Biochemist: A glutamate sits amid alanines and other glutamates on a helix of our target, the TrfB-related DNA-binding protein from Pseudomonadota. The binder is an antibody Fv, numbered sequentially along each chain.

Target: MARLSKMAGALTAQEYEDAARRHPRLSAKAKNVAKAILVDGCTLDDVAEKHATSKQLAHAWASKIYDVFAPEGWVTETVILPPEMMEQVRIMEQEAREAWQASLASPRIVRRAG

Starting Fv: VH: EVQLQQSGPELVQPGASVKISCKTSGYNITVIRMHWVKQSHGKSLEWIGGIYVILDLISYKQSFKDKATLTVDKSSSTAYMELNSLTSEDSAVYYCATGLFRYWGQGTLVTVSA VL: DILLTQSPAILSVSPGERVSFSCRASQSVGNKLHWFQQRINGSPRLLIEYISKSASGIPSRFSGSGSGTDFTLTINSVESEDIADYYCQQSYSAPHTFGSGTKLEIK

This is the structural model for those sequences.
Amino acid sequence: MARLSKMAGALTAQEYEDAARRHPRLSAKAKNVAKAILVDGCTLDDVAEKHATSKQLAHAWASKIYDVFAPEGWVTETVILPPEMMEQVRIMEQEAREAWQASLASPRIVRRAG
Amino acid sequence: EVQLQQSGPELVQPGASVKISCKTSGYNITVIRMHWVKQSHGKSLEWIGGIYVILDLISYKQSFKDKATLTVDKSSSTAYMELNSLTSEDSAVYYCATGLFRYWGQGTLVTVSA
Amino acid sequence: DILLTQSPAILSVSPGERVSFSCRASQSVGNKLHWFQQRINGSPRLLIEYISKSASGIPSRFSGSGSGTDFTLTINSVESEDIADYYCQQSYSAPHTFGSGTKLEIK
């Protein structure tokens, strides 16, 4: 599975901003390139040309931010499932991510028991 | 497969409250995000908020945070939205939706009469 | 909040014609733009997700395109069952927002 195809357009703007804050030492150019890939879905070829950088660097910058976008305690697993079940898993992932991002965009009213 | 069955139409007085139900079948209500959407007559759809039980997250659009209250009763697999302090501007069809908006309830008409 | 503006408000076409619905976003929404159909007295129905990916069971006459802030839903040969309201929706940032809608009339 190509990690790049998973990353392109994978984040909302809010997911990107939260993740990018966790890498304060990345340059503005690196962050702009990563945003173009992760949020806007631009290809490595397009961003490398537009931003005068290599495809290898663009991939590395996007990966650094992609690796930290998930909330603490969330996990990544590789699974083997029938196609119909895999689609359900993708829907669950997106619903969870959108719910988390919505809680960050508004005052949180979540009441945790534990 | 997944089905969402909403409670029937409501005719209510200004200032009253109403509680709309959305019963799920074919899926576990605790692991799906349930959205609520308002549609005033002849107007577009407006997202109200969403509840995701397993993540302990409830989110509201700012304009609805003091109007709507979202809950879930796990034992009956039913999501609820309560609207308080009703005015004529609250007259609308209200939908529940899940699965990244792939599954919708049939809608509940709320009419606030003078 | 991201505003989605659809134009025109009403499209009136003959059966078999090609029709296009416009959706413009107040800021870039990346690829997170989706289209819904709502027939009279019906619930919304997902048609197209992520700009151009057809939802399950959607006829091939429906297609989507666009990028950035300008998006288009196209029906390449309108049928009478396509009489409905059509909405775009963005999932780029909270809160989710829907477009103003375009009503398709036949004839």
């Amino acid at each position: 599975m190509a990690r790049l195809s998973k990353m392109a357009g994978a984040l909302t703007a809010q997911e990107y901003e939260d993740a990018a804050r966790r890498h304060p030492r990345l340059s503005a150019k690196a962050k702009n390139v990563a945003k173009a890939i992760l949020v806007d879905g631009c290809t490595l070829d397009d961003v490398a040309e537009k931003h005068a950088t290599s495809k290898q660097l663009a991939h590395a910058w996007a990966s650094k931010i992609y690796d930290v976008f998930a909330p603490e305690g969330w996990v990544t697993e590789t699974v083997i499932l029938p196609p119909e079940m895999m689609e359900q898993v993708r829907i669950m992932e997106q619903e969870a991510r959108e719910a988390w991002q919505a809680s960050l965009a508004s005052p949180r009213i979540v009441r945790r028991a534990g | 497969e997944v089905q969402l069955q909403q409670s029937g139409p409501e005719l209510v007085q200004p200032g009253a409250s109403v509680k709309i139900s959305c019963k799920t079948s074919g899926y576990n209500i605790t692991v799906i995000r349930m959205h609520w959407v308002k549609q005033s007559h002849g107007k577009s759809l407006e997202w109200i908020g969403g509840i995701y039980v397993i993540l302990d997250l409830i989110s509201y659009k700012q304009s609805f945070k003091d109007k709507a209250t979202l809950t879930v009763d796990k034992s009956s697999s039913t999501a609820y939205m309560e609207l308080n302090s009703l005015t004529s501007e609250d007259s609308a069809v209200y939908y529940c939706a899940t699965g990244l908006f792939r599954y919708w309830g049939q809608g509940t008409l709320v009419t606030v009469s003078a | 909040d991201i505003l989605l503006t659809q134009s025109p408000a009403i499209l009136s076409v003959s059966p078999g014609e090609r029709v296009s619905f416009s959706c413009r976003a107040s800021q870039s929404v990346g690829n997170k733009l989706h289209w819904f159909q709502q027939r009279i007295n019906g619930s919304p129905r997902l048609l197209i997700e992520y700009i151009s990916k057809s939802a399950s069971g959607i006829p091939s006459r429906f297609s989507g395109s666009g990028s950035g802030t300008d998006f288009t839903l196209t029906i390449n040969s309108v049928e009478s069952e396509d009489i409905a309201d059509y909405y775009c929706q963005q999932s780029y940032s909270a809160p989710h927002t829907f477009g103003s809608g375009t009503k398709l009339e036949i004839k």

Structural biologist: However believable they seem, these structures and binding effects are computed, not measured. The starting Fv has no reliable placement on the target.

Biochemist: What does heavy-chain Y27->R/D56->G/L100->Y do?

Structural biologist: It underperforms in silico. With one edit in each heavy-chain CDR, the Fv still lacks a dependable pose, so contacts can't say why.

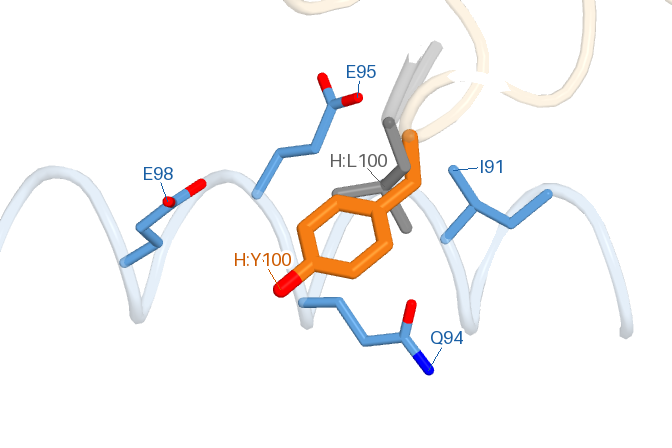
Heavy-chain L100->Y near target I91, Q94, E95 and E98, with the old side chain gray, the new orange and target residues blue. Each close-up shows one of several predicted models, with close polar atoms joined by dashes; the text counts only contacts that most of the models share.

Biochemist: And heavy-chain I58->S/S59->W, in CDR-H2?

Structural biologist: Predicted binding is weaker. This trades a hydrophobic side chain for a small polar one and adds bulk next door, with docking still uncertain.

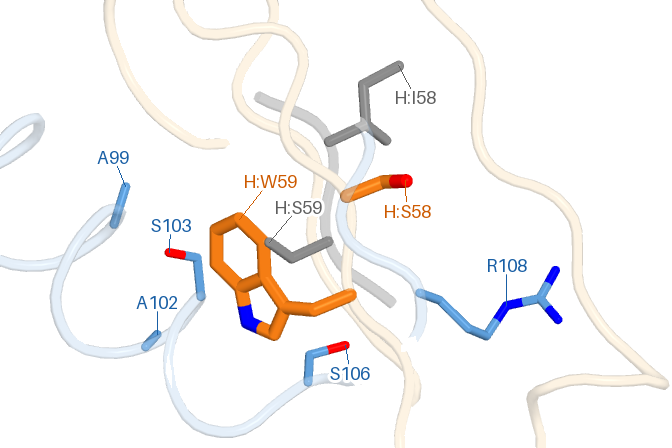
Heavy-chain I58->S/S59->W near target A102, S103 and S106.

Biochemist: What about heavy-chain Y52->F with light-chain K32->R?

Structural biologist: The predicted effect is negative. CDR-H2 loses a hydroxyl, CDR-L1 keeps its charge, and no trustworthy interface appears.

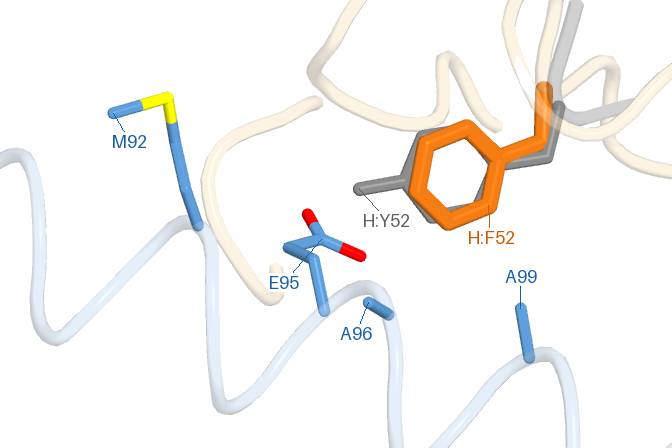
Heavy-chain Y52->F near target E95, A96 and A99.

Biochemist: Heavy-chain R102->L with light-chain S28->I?

Structural biologist: That is predicted to weaken binding. Both make polar positions hydrophobic, in CDR-H3 and CDR-L1, without settling the pose.

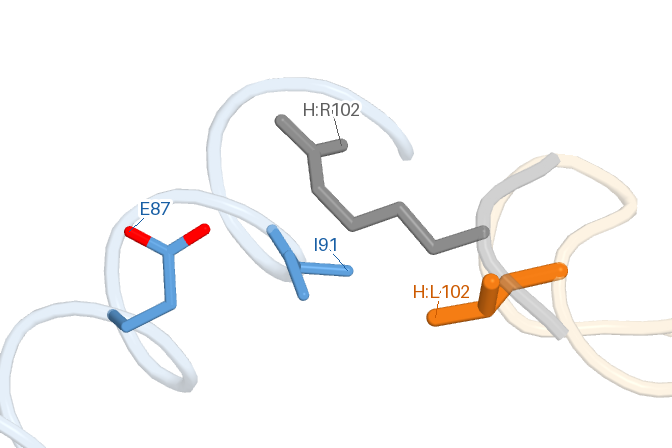
Heavy-chain R102->L near target E87 and I91.

Biochemist: How does heavy-chain Y52->A/L100->M fare?

Structural biologist: The modelled interaction gets weaker. CDR-H2 sheds a ring and CDR-H3 gains a more flexible side chain, but there are no firm contacts to interpret.

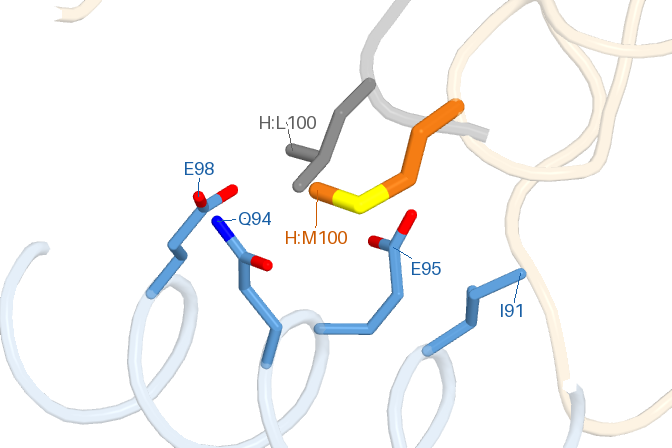
Heavy-chain L100->M near target I91, Q94 and E95.

Biochemist: And heavy-chain I32->L with light-chain Y92->D?

Structural biologist: This mutant underperforms in silico. An isomer swap in CDR-H1 and an acid in CDR-L3 leave the placement unresolved.

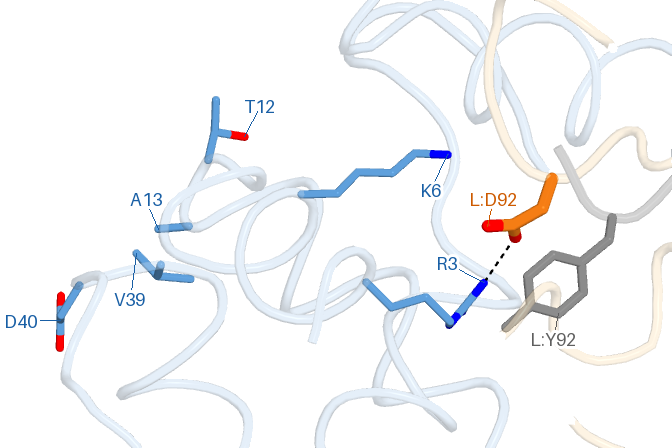
Light-chain Y92->D near target T12, A13 and D40.

Biochemist: Heavy-chain I54->L with light-chain A55->I?

Structural biologist: Predicted binding is weaker, for no visible reason. Both positions, in CDR-H2 and CDR-L2, stay hydrophobic. The starting Fv remains the parent sequence.

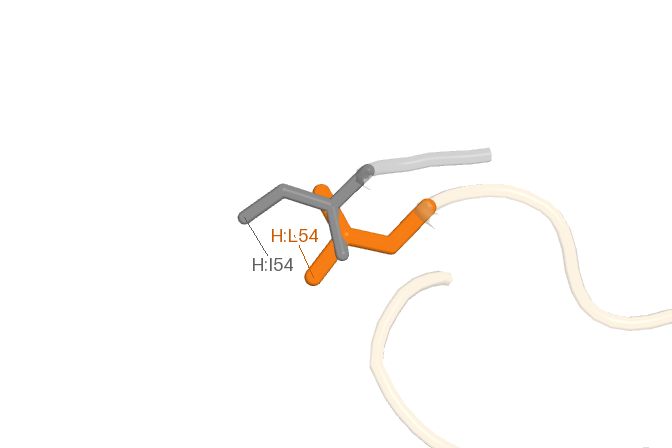
Heavy-chain I54->L, with no target residue close enough to draw.

Biochemist: What about heavy-chain R33->Y with light-chain Y92->S?

Structural biologist: It outperforms in silico and becomes the parent sequence. A defined pose emerges, with heavy-chain Y33, in CDR-H1, lying against target E95, E98 and A99. Light-chain S92 hydrogen-bonds through its backbone to target T12 and through its hydroxyl to the backbone of target A13. A flat ring plausibly suits the helix surface, while serine can approach a backbone closely. Either edit could be responsible.

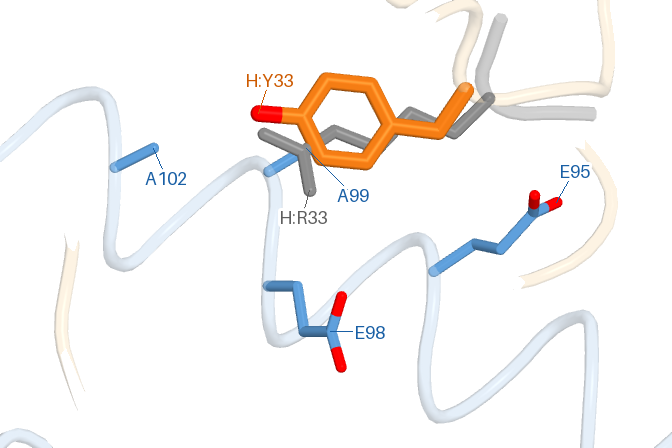
Heavy-chain R33->Y near target E95, E98 and A99.

Biochemist: Then heavy-chain I32->V/Y33->N?

Structural biologist: The modelled interaction gets weaker, and the pose becomes unreliable. Heavy-chain I32 only grazes target E95 in the parent sequence, so I suspect the loss of the neighboring ring, whose surface asparagine can't match.

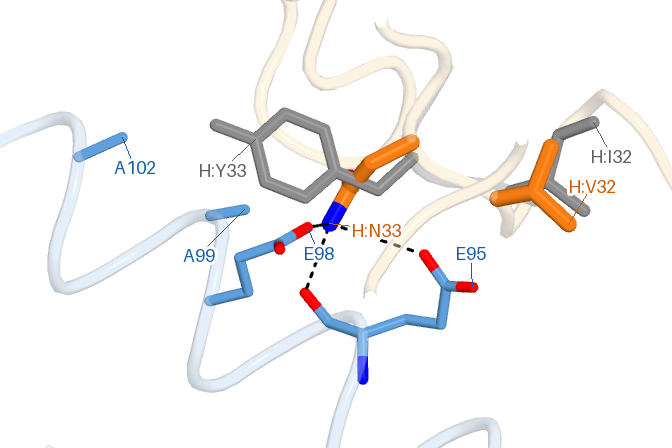
Heavy-chain I32->V/Y33->N near target E95, E98 and A99.

Biochemist: Heavy-chain Y52->F/V53->P with light-chain H96->P?

Structural biologist: The predicted effect is negative, with no secure docking. In the parent sequence, heavy-chain Y52 rests on target E95, A96 and A99, while heavy-chain V53 brushes target R111 and light-chain H96, in CDR-L3, brushes target E98. The missing hydroxyl or either proline's backbone constraint could matter.

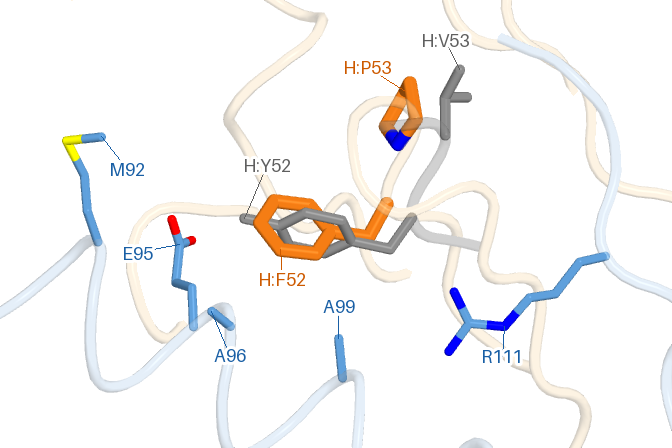
Heavy-chain Y52->F/V53->P near target E95, A96, A99 and R111.

Biochemist: And heavy-chain L55->F/G99->L with light-chain N31->S?

Structural biologist: It underperforms in silico and loses its clear placement. Before the edits, heavy-chain L55 covers target A96, the heavy-chain G99 backbone hydrogen-bonds to target E95, and light-chain N31 skims target G9 and V39. Phenylalanine may crowd the alanine, or leucine may suit the nearby acid poorly.

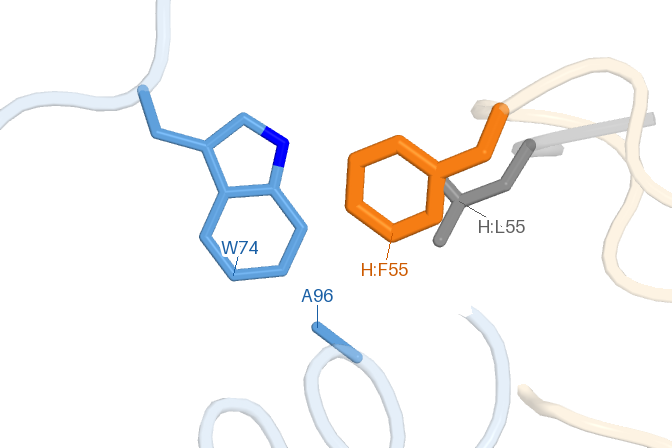
Heavy-chain L55->F near target W74 and A96.

Biochemist: What of heavy-chain Y33->L/Y52->F with light-chain H96->Q?

Structural biologist: Predicted binding is weaker, and the pose is again doubtful. Both tyrosines that meet target E95 and A99 change, along with the histidine's light contact with target E98. Every mutant with heavy-chain Y52->F so far underperforms, but none isolates it.

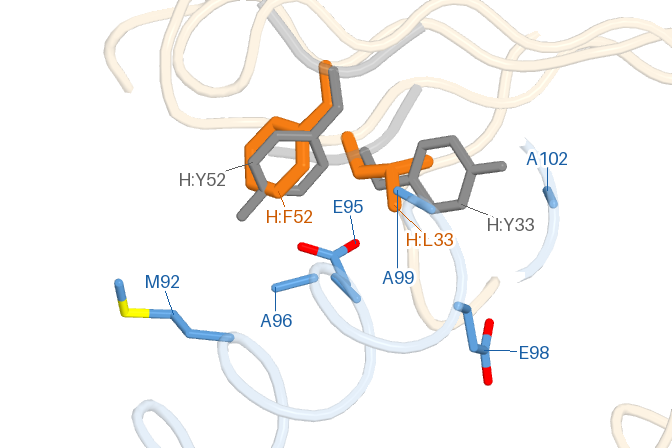
Heavy-chain Y33->L/Y52->F, laid onto the parent sequence's pose, near target E95, A96, E98 and A99.

Biochemist: Light-chain N31->D/S91->G?

Structural biologist: This is predicted to weaken binding, leaving no convincing pose. The old contacts are marginal, asparagine with target G9 and V39, serine with target T12 and E98, and explain little. Glycine might loosen CDR-L3.

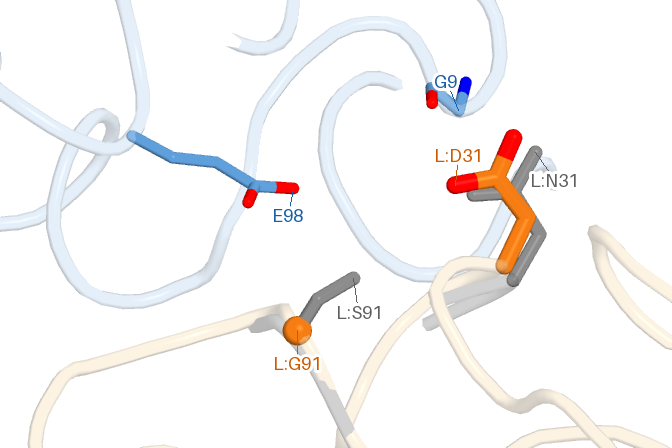
Light-chain N31->D/S91->G, laid onto the parent sequence's pose, near target G9 and E98.

Biochemist: How about heavy-chain N28->D/G99->K?

Structural biologist: The modelled interaction gets stronger, and both edits join the parent sequence. In CDR-H3, the lysine keeps glycine's backbone hydrogen bond to target E95, adds a salt bridge to it and lies against target I91. Heavy-chain T98 and L100 lose their hydrogen bonds to that glutamate. Heavy-chain position 28 has no steady contact either way, so lysine is the likelier contributor, offering a hydrocarbon stem and a positive tip where the earlier leucine offers only hydrocarbon.

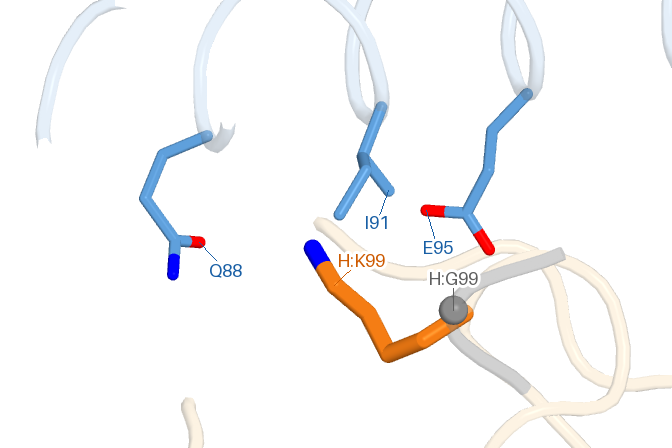
Heavy-chain G99->K near target Q88, I91 and E95.

Biochemist: Heavy-chain V31->L with light-chain N31->K/H96->P?

Structural biologist: The predicted effect is positive, and all three are carried forward. Leucine, in CDR-H1, grazes target E95 just as valine does. Light-chain position 31 loses its faint contacts with target G9 and V39, and position 96 its packing against target E98, while light-chain K32 gains a hydrogen bond to target Q94. Any benefit may be indirect. The proline is tolerated here, which tentatively points to the heavy-chain edits in the earlier mutant containing it.

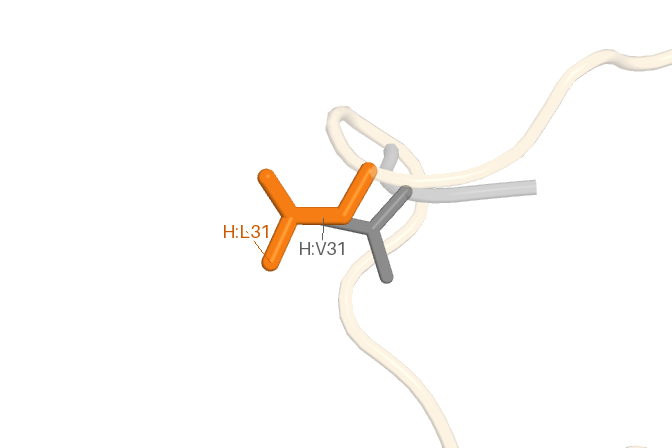
Heavy-chain V31->L, with no target residue close enough to draw.

Biochemist: And heavy-chain F101->Y with light-chain K32->N?

Structural biologist: Predicted binding is much stronger, making this the parent sequence. Heavy-chain position 101, in CDR-H3, has no lasting target contact before or after. Light-chain position 32 gives up its packing on target T12 and its bond to Q94, and now just skims target L11 and T12. Meanwhile light-chain S92 gains backbone-to-backbone hydrogen bonds with target A13 and Q14, and its side chain regains one to the A13 backbone. The shorter asparagine may let CDR-L3 settle closer, though the edits aren't separated.

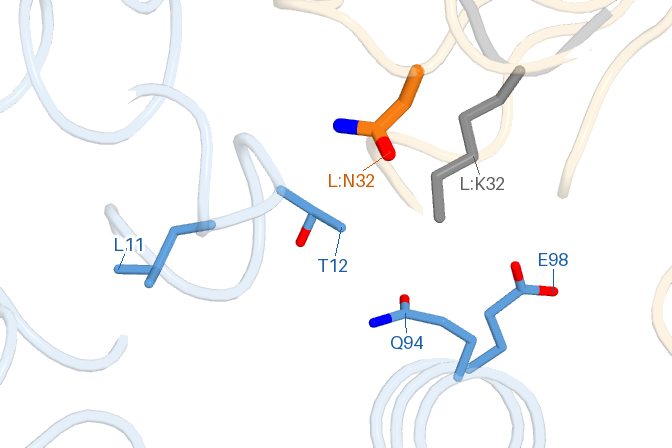
Light-chain K32->N near target L11, T12 and Q94.

Biochemist: What about light-chain S28->K/A94->M?

Structural biologist: It underperforms in silico, so the parent sequence stays. In CDR-L1, serine's hydrogen bond to target D40 gives way to glancing lysine contacts with target A13 and D40, without a salt bridge. In CDR-L3, methionine keeps alanine's backbone bond to target Q14 and contact with A102, adding packing against Q14 and Q101. Heavy-chain K99 also gains a hydrogen bond to target Q88. Perhaps the lost serine bond outweighs these additions, or methionine crowds the site.

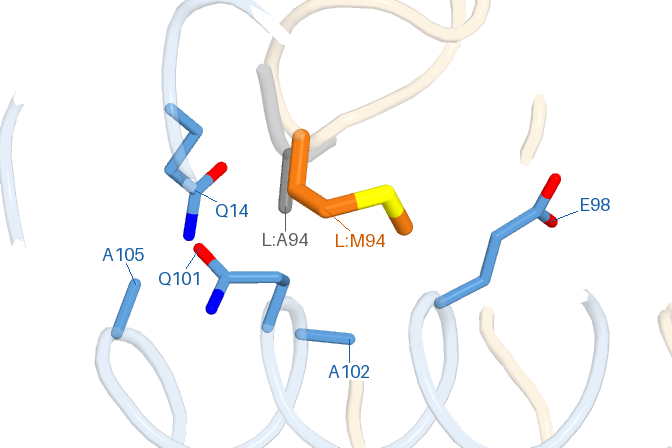
Light-chain A94->M near target Q14, Q101 and A102.

Biochemist: Which design is best overall?

Structural biologist: The one carrying heavy-chain N28->D/V31->L/R33->Y/G99->K/F101->Y and light-chain N31->K/K32->N/Y92->S/H96->P. It far outperforms the start in silico, with a confidently predicted interface.

Final Fv: VH: EVQLQQSGPELVQPGASVKISCKTSGYDITLIYMHWVKQSHGKSLEWIGGIYVILDLISYKQSFKDKATLTVDKSSSTAYMELNSLTSEDSAVYYCATKLYRYWGQGTLVTVSA VL: DILLTQSPAILSVSPGERVSFSCRASQSVGKNLHWFQQRINGSPRLLIEYISKSASGIPSRFSGSGSGTDFTLTINSVESEDIADYYCQQSSSAPPTFGSGTKLEIK

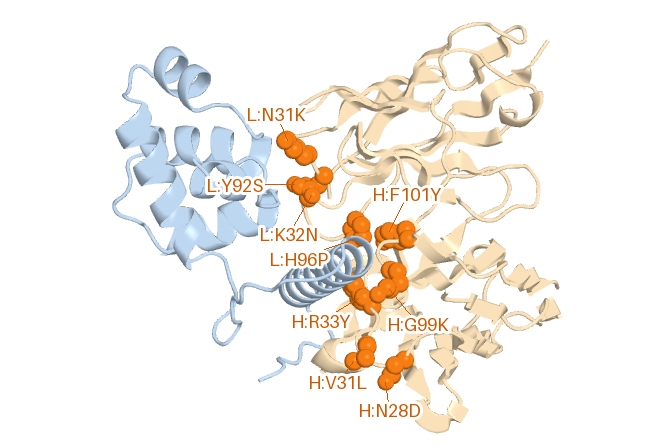
The whole final complex, with the target pale blue, the binder pale orange and side chains differing from the start as orange spheres.

Biochemist: So what does this target want?

Structural biologist: The predictions favor covering the helix around target E95 with rings and hydrocarbon. Heavy-chain Y33 and Y52 lie over E95 and A99, leucines at heavy-chain 55 and 57 cover A96 through S103, and heavy-chain K99 and L100 meet I91. The backbones of heavy-chain Y33 and K99 hydrogen-bond to E95, though the lysine's salt bridge isn't evident in the final model.

Target E87 pairs with positive side chains, heavy-chain R102 and light-chain K53, while light-chain E49 sits nearby as a like charge. At the other end, heavy-chain W47 and S59 meet target A102, and framework heavy-chain Y60 and K65 meet target R108.

On the light chain, the predictions favor small residues: S92 and A94 for hydrogen bonds along target T12 to Q14, and S28 for target D40. They argue against replacing the two central tyrosines or enlarging light-chain 28 and 94 together, bearing in mind that every mutant combines edits.